# Antibody swaps against RaiA

The target is ribosome-associated translation inhibitor RaiA from a Bacteroidota bacterium.

Target sequence: MVKLNVKNLKEIDEAPAREKLTEWAEKEQQFLERLFKNYGKELTFEIIINKSSATYTVSASLNMRSKTLLMAEEDRDVLTAAHKLFDLFRQEAKKQKELERKDYLYKRKR

Starting antibody Fv, numbered sequentially along each chain: VH: QVQLRESGPGLVKPSQTLSLTCTVSGDSITSSNIVWNWIRQRPGRGLEWIGYIYSNGRALYNPSLRSRIAISLETAKNQLSLRLSSVSAADTAIYYCARTNEYNIGGSVHVALAFWGQGTLVTVSS VL: DIQMTQSPSSLSASVGDRVTITCRASHNIEHSLNWYQQKPGKAPKLLIYAASYLQSGVPSRFSGSGSRTDFTLTISSLQPEDFAAYYCQQSYAALLTFGQGTRLEIK

Backbone model:
């Protein structure tokens, strides 16, 4: 099970952008639910939006068993930042899940 | 365990590029999802975060310095680097590298700078 | 940017005193606030993470409290080795920021 927390949405000036980001975050949460099916630990997928000057930063974390996955992206357009972040986060989540599986199998062989 | 050590030229002339390296021992800088930071401290001033780089090479920078900074990884030597262009006397500082630690508390992730190098002084002077 | 403002900028206190240093964030940062100690000529040292959690090896006379925008570092009984600068730092946003620092002098 993957719990979704989206924080600080009010940093986004425009309501349509807030709504779209929420929609994308829910789609990412569904992807993570499928990826971590039968993982045996409840995970929290947390997204934080901040605005600095005219630039948005969007960060995401996932509390995996071996380590916490943490990434951030930035852009003047919050949806562009979120898109870049979610693309990288998917790739890294897949990689880290496979590394956890290989590490478990390596230790058993020893 | 993990140890960090900064090195650099000590003295840089105005308008030149300041180049520093941080040598990491006890761990690989390409270990997945580790964040490596540069911080500086100007004389008589507080700590100023410069930027950080993920082990995958993606960097984020302090907005006030962003146009002059490049942080990169040198994997063959297990080093990270800082380049700061067009320096002036205002860039005279002690420069630190530091590694982020992650803390999982109640499902939320918190980070802090738990490992620091000893720092290296860079003076910008004619 | 999330601005971090420390108060006071400096103070003097006697051994055995209870010392309080405050840090205010311009935005709600929940509990994502760290405290560092820096002794003269040394690198900073992590004291407190996530507002109130004591880093391993840090004496129990140090404690942190607060949430959202207002945070406090307390030294319950000041010791001579506590002469140092103290910095708060938020890690809620992807772009990190430090407070301006508090210099603690021991009388």
């Amino acid at each position: 099970m993957v719990k979704l927390n989206v924080k600080n949405l009010k940093e986004i000036d425009e309501a349509p952008a807030r709504e779209k980001l929420t929609e994308w975050a829910e789609k990412e949460q569904q992807f993570l639910e499928r990826l971590f099916k039968n993982y045996g630990k409840e995970l929290t997928f947390e997204i934080i939006i901040n605005k600095s000057s005219a630039t948005y930063t969007v960060s995401a974390s996932l509390n995996m068993r071996s380590k916490t996955l943490l990434m951030a992206e930035e852009d003047r357009d919050v949806l562009t930042a979120a898109h870049k972040l979610f693309d990288l986060f998917r790739q890294e989540a897949k990689k880290q899940k496979e590394l956890e599986r290989k590490d478990y199998l390596y230790k058993r062989k020893r | 365990q993990v140890q960090l050590r900064e090195s650099g030229p000590g003295l840089v002339k105005p308008s030149q590029t300041l180049s520093l390296t941080c040598t990491v021992s006890g761990d690989s800088i390409t270990s997945s999802n580790i964040v490596w930071n540069w911080i500086r401290q100007r004389p008589g001033r507080g700590l100023e975060w410069i930027g950080y780089i993920y082990s995958n090479g993606r960097a984020l920078y302090n907005p006030s310095l962003r146009s002059r900074i490049a942080i990169s990884l040198e994997t063959a030597k297990n080093q990270l680097s800082l380049r700061l262009s067009s320096v002036s006397a205002a860039d005279t500082a002690i420069y630190y590298c530091a590694r982020t630690n992650e803390y999982n508390i109640g499902g939320s992730v918190h980070v802090a700078l738990a490992f620091w190098g000893q720092g290296t002084l860079v003076t910008v002077s004619s | 940017d999330i601005q971090m403002t420390q108060s006071p900028s400096s103070l003097s206190a006697s051994v055995g005193d209870r010392v309080t240093i405050t840090c205010r964030a311009s935005h709600n940062i929940e509990h994502s606030l760290n405290w560092y100690q820096q002794k003269p000529g040394k690198a900073p040292k992590l004291l407190i993470y996530a507002a109130s959690y004591l880093q391993s090896g840090v004496p129990s006379r140090f404690s942190g409290s607060g949430s959202r925008t207002d945070f406090t570092l307390t030294i319950s009984s000041l010791q001579p080795e506590d002469f140092a600068a103290y910095y708060c730092q938020q890690s809620y946003a992807a772009l990190l920021t430090f407070g301006q620092g508090t210099r603690l002098e021991i009388k």

All structures and binding effects here are computed predictions, not laboratory measurements.

## Heavy p.Glu102His

Q: Quick sanity check on heavy p.Glu102His: gain, loss, or wash?

A: A predicted gain, and this mutant becomes the template. In CDR-H3, glutamate only grazes target Thr68, whereas histidine hydrogen-bonds to its backbone. Heavy Asn104 also settles against target Asn63, while heavy Ser32 loses a backbone hydrogen bond to target Lys67. A largely neutral ring may suit this strand better than a charge with no partner.

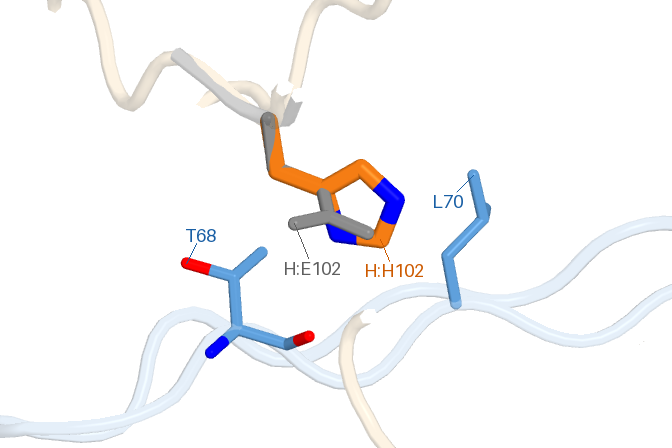
Heavy p.Glu102His beside target Thr68 and Leu70, with the old side chain gray, the new one orange and target residues blue. Dashes in these pictures mark polar contacts in a single prediction; the text counts only contacts that most of the models share.

## Heavy p.His102Pro

Q: I'm worried heavy p.His102Pro might wreck binding. Should I be?

A: Yes, binding is predicted to worsen sharply, so histidine stays. The complex can no longer be modelled reliably. Proline cannot donate histidine's hydrogen bond to target Thr68, and its rigid backbone may distort CDR-H3.

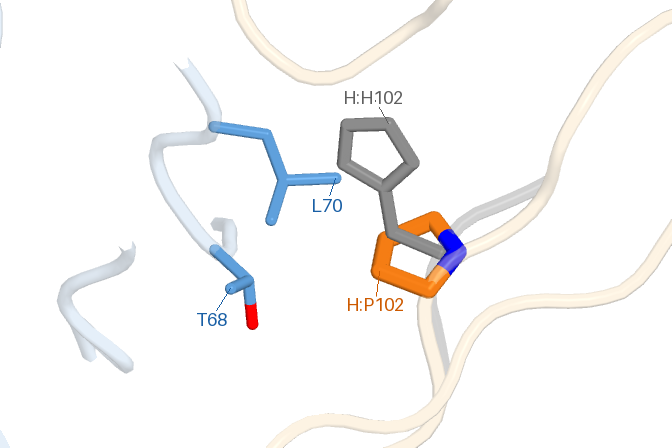
Heavy p.His102Pro with target Thr68 and Leu70.

## Light p.Leu95Val

Q: Is binding enhanced by light p.Leu95Val?

A: No, predicted binding is greatly diminished, and leucine stays. This CDR-L3 leucine rests against target Thr57, which valine scarcely reaches. Both are hydrophobic, so the trouble is probably valine's shorter, beta-branched shape.

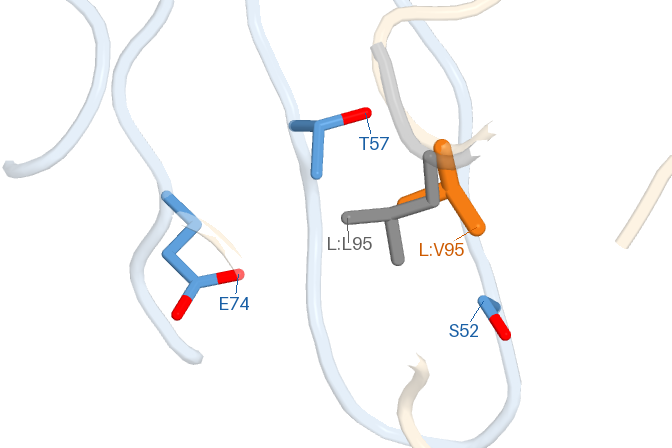
Light p.Leu95Val with target Ser52, Thr57 and Glu74.

## Heavy p.Tyr54Met, heavy p.Leu60Tyr and light p.Leu95Trp

Q: Is the mutant with heavy p.Tyr54Met, heavy p.Leu60Tyr and light p.Leu95Trp an improvement over the template?

A: No, it's a big predicted step backward, with no dependable binding arrangement, and all three are dropped. In the template's CDR-H2, Tyr54 lies against target Met71 and Ala72 and hydrogen-bonds to the latter's backbone. Heavy Leu60 touches target Ala72 and Glu74, and light Leu95 meets target Thr57. Removing one ring while crowding in two others could spoil the fit, but no single swap can be blamed.

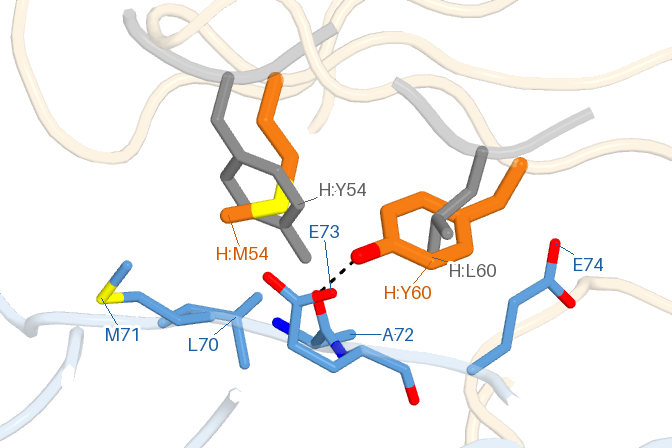
Heavy p.Leu60Tyr and p.Tyr54Met along target Leu70 through Glu74.

## Heavy p.Tyr54Asp, light p.Glu30Pro and light p.Tyr92Phe

Q: Heavy p.Tyr54Asp with light p.Glu30Pro and p.Tyr92Phe: gain, loss, or wash?

A: A large predicted loss, so the template stands. Where this mutant would sit is uncertain. Aspartate replaces the ring covering target Met71 and Ala72 with a charge, and proline in CDR-L1 cannot keep glutamate's salt bridge to target Lys7. Phenylalanine retains the ring that meets target Ile48 and looks the mildest change, though the effects can't be separated.

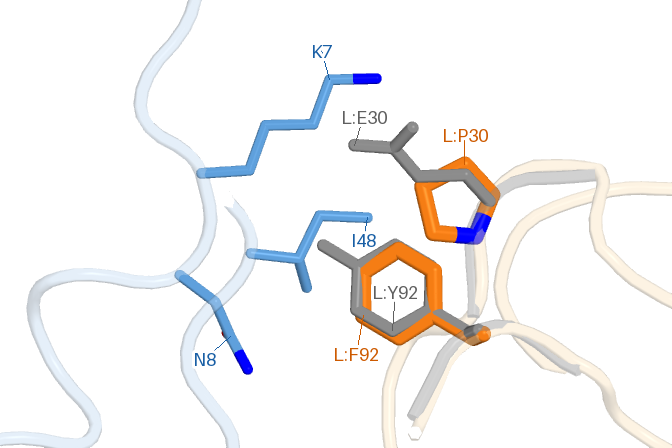
Light p.Tyr92Phe and p.Glu30Pro, laid onto the template's pose, with target Lys7, Asn8 and Ile48.

## Heavy p.Ser108Ala

Q: Should I worry that heavy p.Ser108Ala might wreck binding?

A: Yes, binding is expected to weaken, and serine is kept. Its hydroxyl reaches from CDR-H3 to hydrogen-bond with target Glu46, while alanine makes only faint contact. Since that hydroxyl is the sole difference, the bond probably matters.

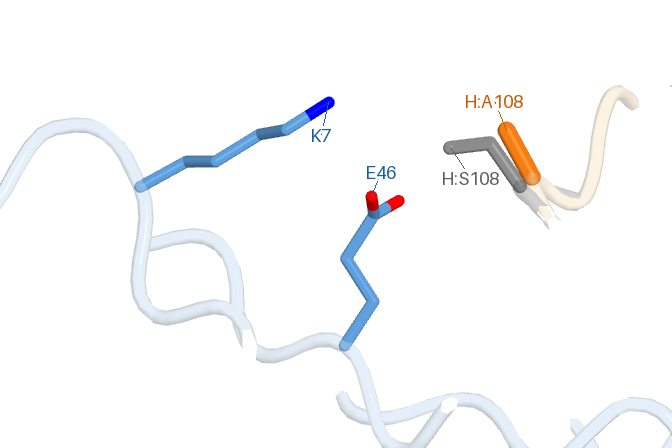
Heavy p.Ser108Ala with target Lys7 and Glu46.

## Heavy p.Tyr54Ile

Q: Does heavy p.Tyr54Ile enhance binding?

A: No, predicted binding is severely diminished, and tyrosine stays. With no trustworthy model of the complex, isoleucine's contacts are unknown. Hydrophobicity alone seems insufficient here. Tyrosine's flat ring against target Met71 and Ala72, its hydrogen bond, or both may be what is missing.

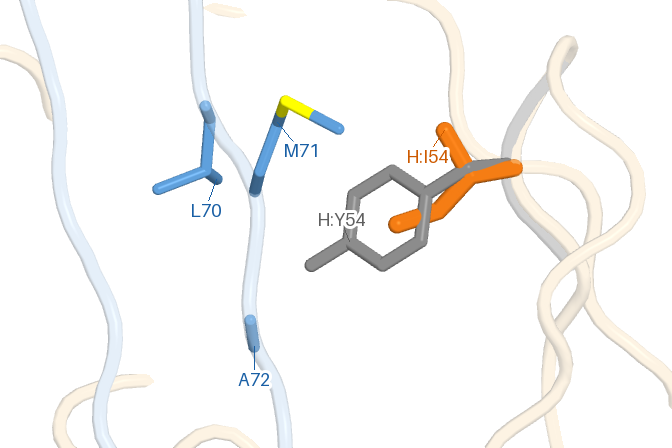
Heavy p.Tyr54Ile, laid onto the template's pose, with target Leu70, Met71 and Ala72.

## Heavy p.Val35Leu, light p.Tyr53Asn and light p.Tyr92Phe

Q: Do heavy p.Val35Leu, light p.Tyr53Asn and light p.Tyr92Phe together improve on the template?

A: Yes, a predicted improvement, and all three enter the template. Light Phe92 keeps tyrosine's contact with target Ile48 and adds target Asn8. Heavy Leu35 in CDR-H1 just brushes target Leu70, where valine had no steady contact. Light position 53 in CDR-L2 has no lasting target contact either way.

Heavy His102 loses its hydrogen bond to target Thr68, so that bond appears dispensable. These modest shifts don't reveal which swap helps.

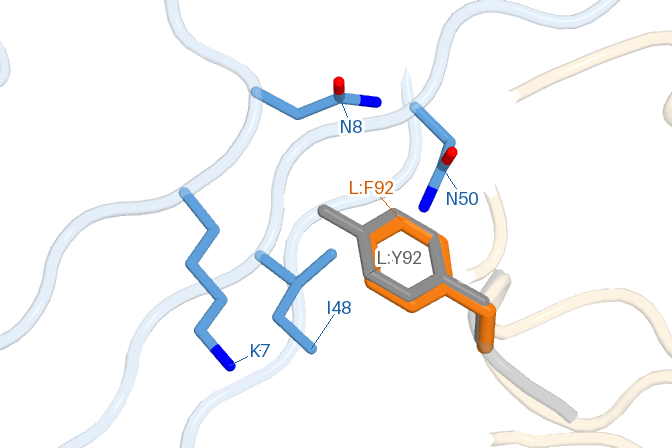
Light p.Tyr92Phe with target Lys7, Asn8, Ile48 and Asn50.

## Heavy p.Arg58Lys

Q: Quick check on heavy p.Arg58Lys: gain, loss, or wash?

A: A predicted wash, so arginine stays in CDR-H2. Both residues form a salt bridge with target Glu73. Lysine gives up arginine's contact with target Leu88 and lies against Glu73, close to the like charge of target Lys84. Elsewhere, light Phe92 gains target Lys7 and heavy Leu60 loses target Ala72. The shared positive charge likely makes the two interchangeable.

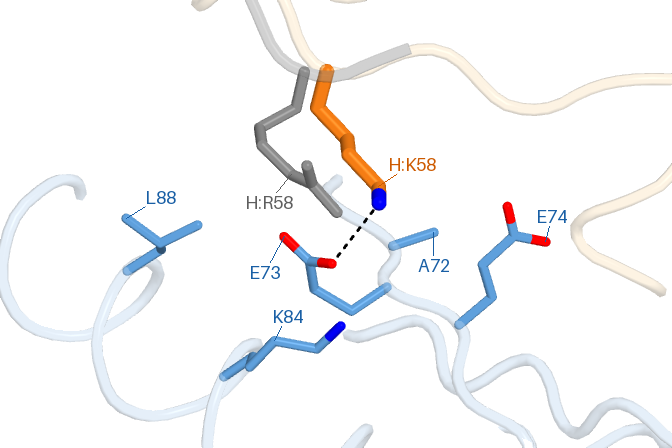
Heavy p.Arg58Lys with target Glu73, Lys84 and Leu88.

## Heavy p.Ser32His

Q: I'm worried about heavy p.Ser32His. Could it wreck binding?

A: No, predicted binding is about the same, and the template keeps serine. This CDR-H1 residue hydrogen-bonds to Glu92 and Gln96 on a target helix. Histidine instead leans on target Lys67, and heavy Arg58 packs against target Glu73. The new packing may offset the lost bonds.

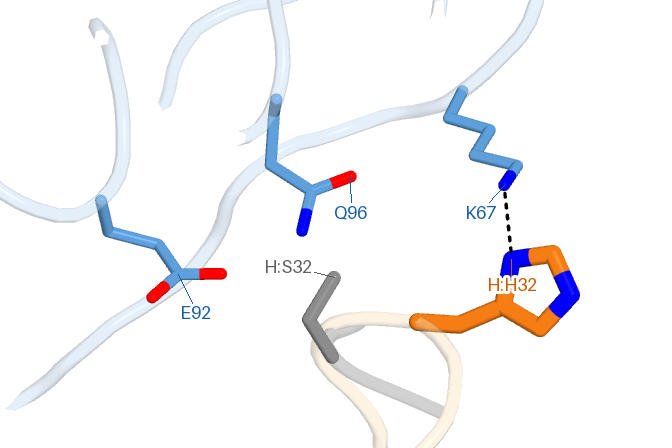
Heavy p.Ser32His with target Lys67, Glu92 and Gln96.

## Light p.Phe92Tyr

Q: Is binding enhanced by light p.Phe92Tyr?

A: No, it is essentially unaltered in the prediction, so phenylalanine remains. Restoring tyrosine loses the contact with target Asn8 but keeps target Ile48. Either ring seems to serve, which suggests that the earlier three-swap gain owes more to heavy Leu35, light Asn53 or both.

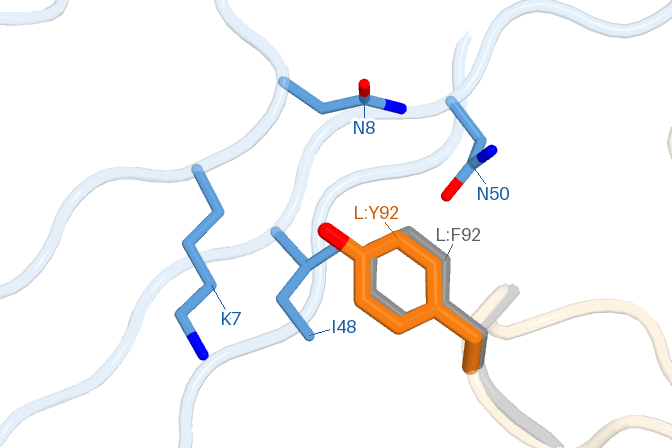
Light p.Phe92Tyr with target Lys7, Asn8, Ile48 and Asn50.

## Heavy p.Tyr54Phe

Q: Is heavy p.Tyr54Phe an improvement over the template?

A: Yes, a computed improvement, and it becomes the template. Phenylalanine forfeits the hydrogen bond to target Ala72 but covers target Leu70 as well as Met71 and Ala72. Nearby, heavy Arg58 gains packing against target Glu73, while heavy Leu60 leaves target Glu74.

The aromatic ring, then, seems to be what this nonpolar stretch needs. That fits the poor predictions for isoleucine and for the combinations carrying methionine or aspartate.

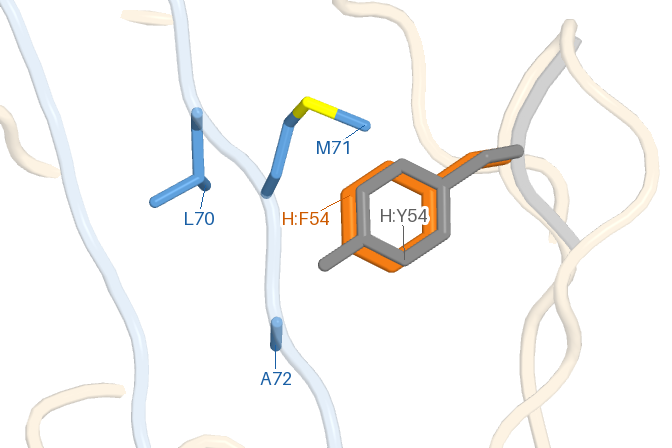
Heavy p.Tyr54Phe with target Leu70, Met71 and Ala72.

## Heavy p.Ile29Val, heavy p.Val109Pro and light p.Glu30Asp

Q: Heavy p.Ile29Val and p.Val109Pro plus light p.Glu30Asp: gain, loss, or wash?

A: A predicted loss, and none is kept. Heavy position 29 has no steady target contact before or after, and heavy Pro109 meets target Ser61 and Thr68 just as valine does. Light Asp30 retains the salt bridge to target Lys7 but loses glutamate's packing against it. Heavy Asn33 also loses packing on target Thr68, while heavy Leu60 regains target Glu74. The shorter acid or a stiffer CDR-H3 could be responsible, but the contacts don't settle it.

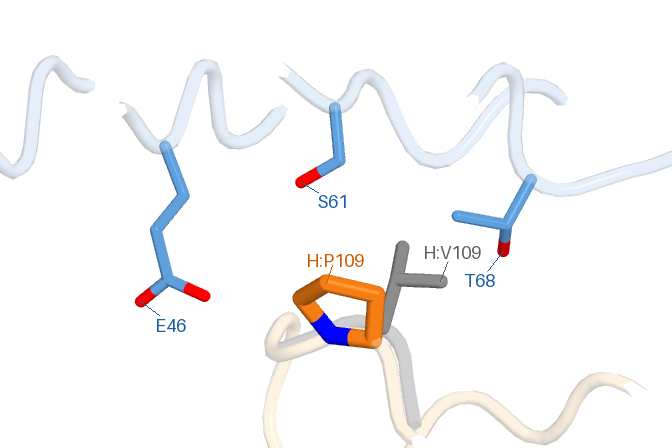
Heavy p.Val109Pro with target Glu46, Ser61 and Thr68.

## Heavy p.Asn33Tyr, light p.Phe92Leu and light p.Ala94Arg

Q: Should I worry about combining heavy p.Asn33Tyr, light p.Phe92Leu and light p.Ala94Arg?

A: Yes, binding is predicted to be far worse, so the template is unchanged. Heavy Asn33 in CDR-H1 hydrogen-bonds to the backbone of target Thr68 and Leu70. Tyrosine abandons both bonds, staying against target Leu69 while reaching target Gln96 and hydrogen-bonding to target Glu92.

Light Leu92 only skims target Lys7 and Ile48, where phenylalanine sits snugly. Light Arg94 trades alanine's contact with target Thr57 for a hydrogen bond to target Ser59. Light Leu95 loses Thr57 too, and heavy Arg58 and Leu60 shed packing, though heavy Leu35 gains some on target Leu70. The new contacts apparently can't replace the close fit along the strands, but the blame can't be assigned to one swap.

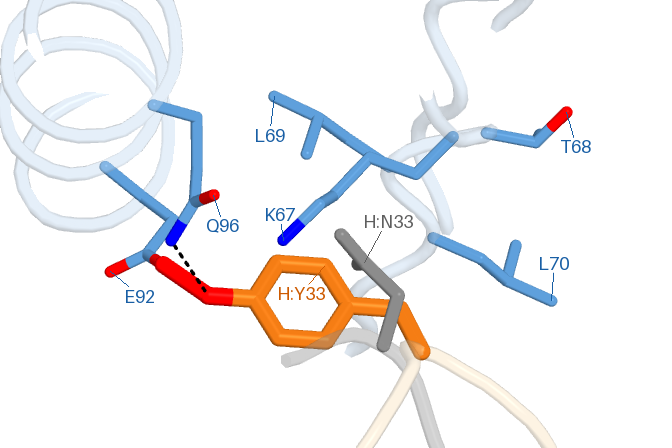
Heavy p.Asn33Tyr with target Thr68, Leu69, Leu70, Glu92 and Gln96.

## The resulting design

The best design carries heavy p.Val35Leu, p.Tyr54Phe and p.Glu102His, plus light p.Tyr53Asn and p.Tyr92Phe. It is predicted to bind far better than the start, with a confidently modelled interface.

Final sequence: VH: QVQLRESGPGLVKPSQTLSLTCTVSGDSITSSNILWNWIRQRPGRGLEWIGYIFSNGRALYNPSLRSRIAISLETAKNQLSLRLSSVSAADTAIYYCARTNHYNIGGSVHVALAFWGQGTLVTVSS VL: DIQMTQSPSSLSASVGDRVTITCRASHNIEHSLNWYQQKPGKAPKLLIYAASNLQSGVPSRFSGSGSRTDFTLTISSLQPEDFAAYYCQQSFAALLTFGQGTRLEIK

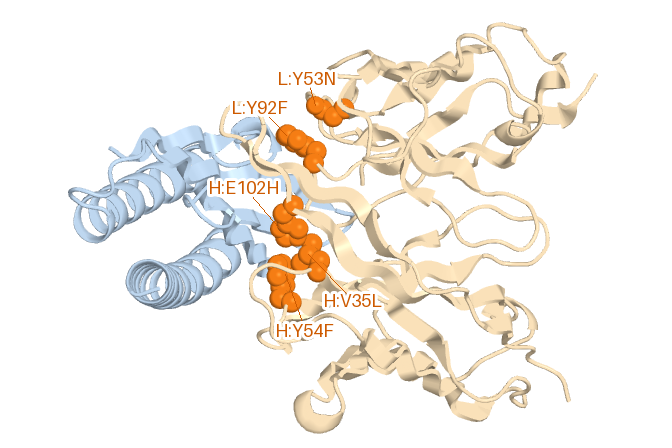
The whole final complex, with the target pale blue, the binder pale orange and side chains that differ from the start as orange spheres.

## What RaiA wants from a binder

The predictions favor close packing along the target's strands. Target Leu70, Met71 and Ala72 prefer an aromatic ring at heavy 54, with phenylalanine ahead of tyrosine. Histidine beats glutamate at heavy 102 and ends up against target Leu70. Light 92 can offer either phenylalanine or tyrosine to target Ile48, while target Thr57 favors leucine's reach at light 95, beside a small light Ala94.

Among polar contacts, the models favor heavy Ser108's hydroxyl for target Glu46 and accept arginine or lysine at heavy 58 for target Glu73. The best design also keeps heavy Asn33 bonded to the target backbone, and salt bridges from light Glu30 to target Lys7 and heavy Arg66 to target Glu74, though none is tested alone. Heavy 32 tolerates serine or histidine.

The predictions argue against proline at heavy 102, losing the ring at heavy 54, shortening light Leu95 and removing the hydroxyl at heavy 108. They also advise caution with several bulky swaps at once.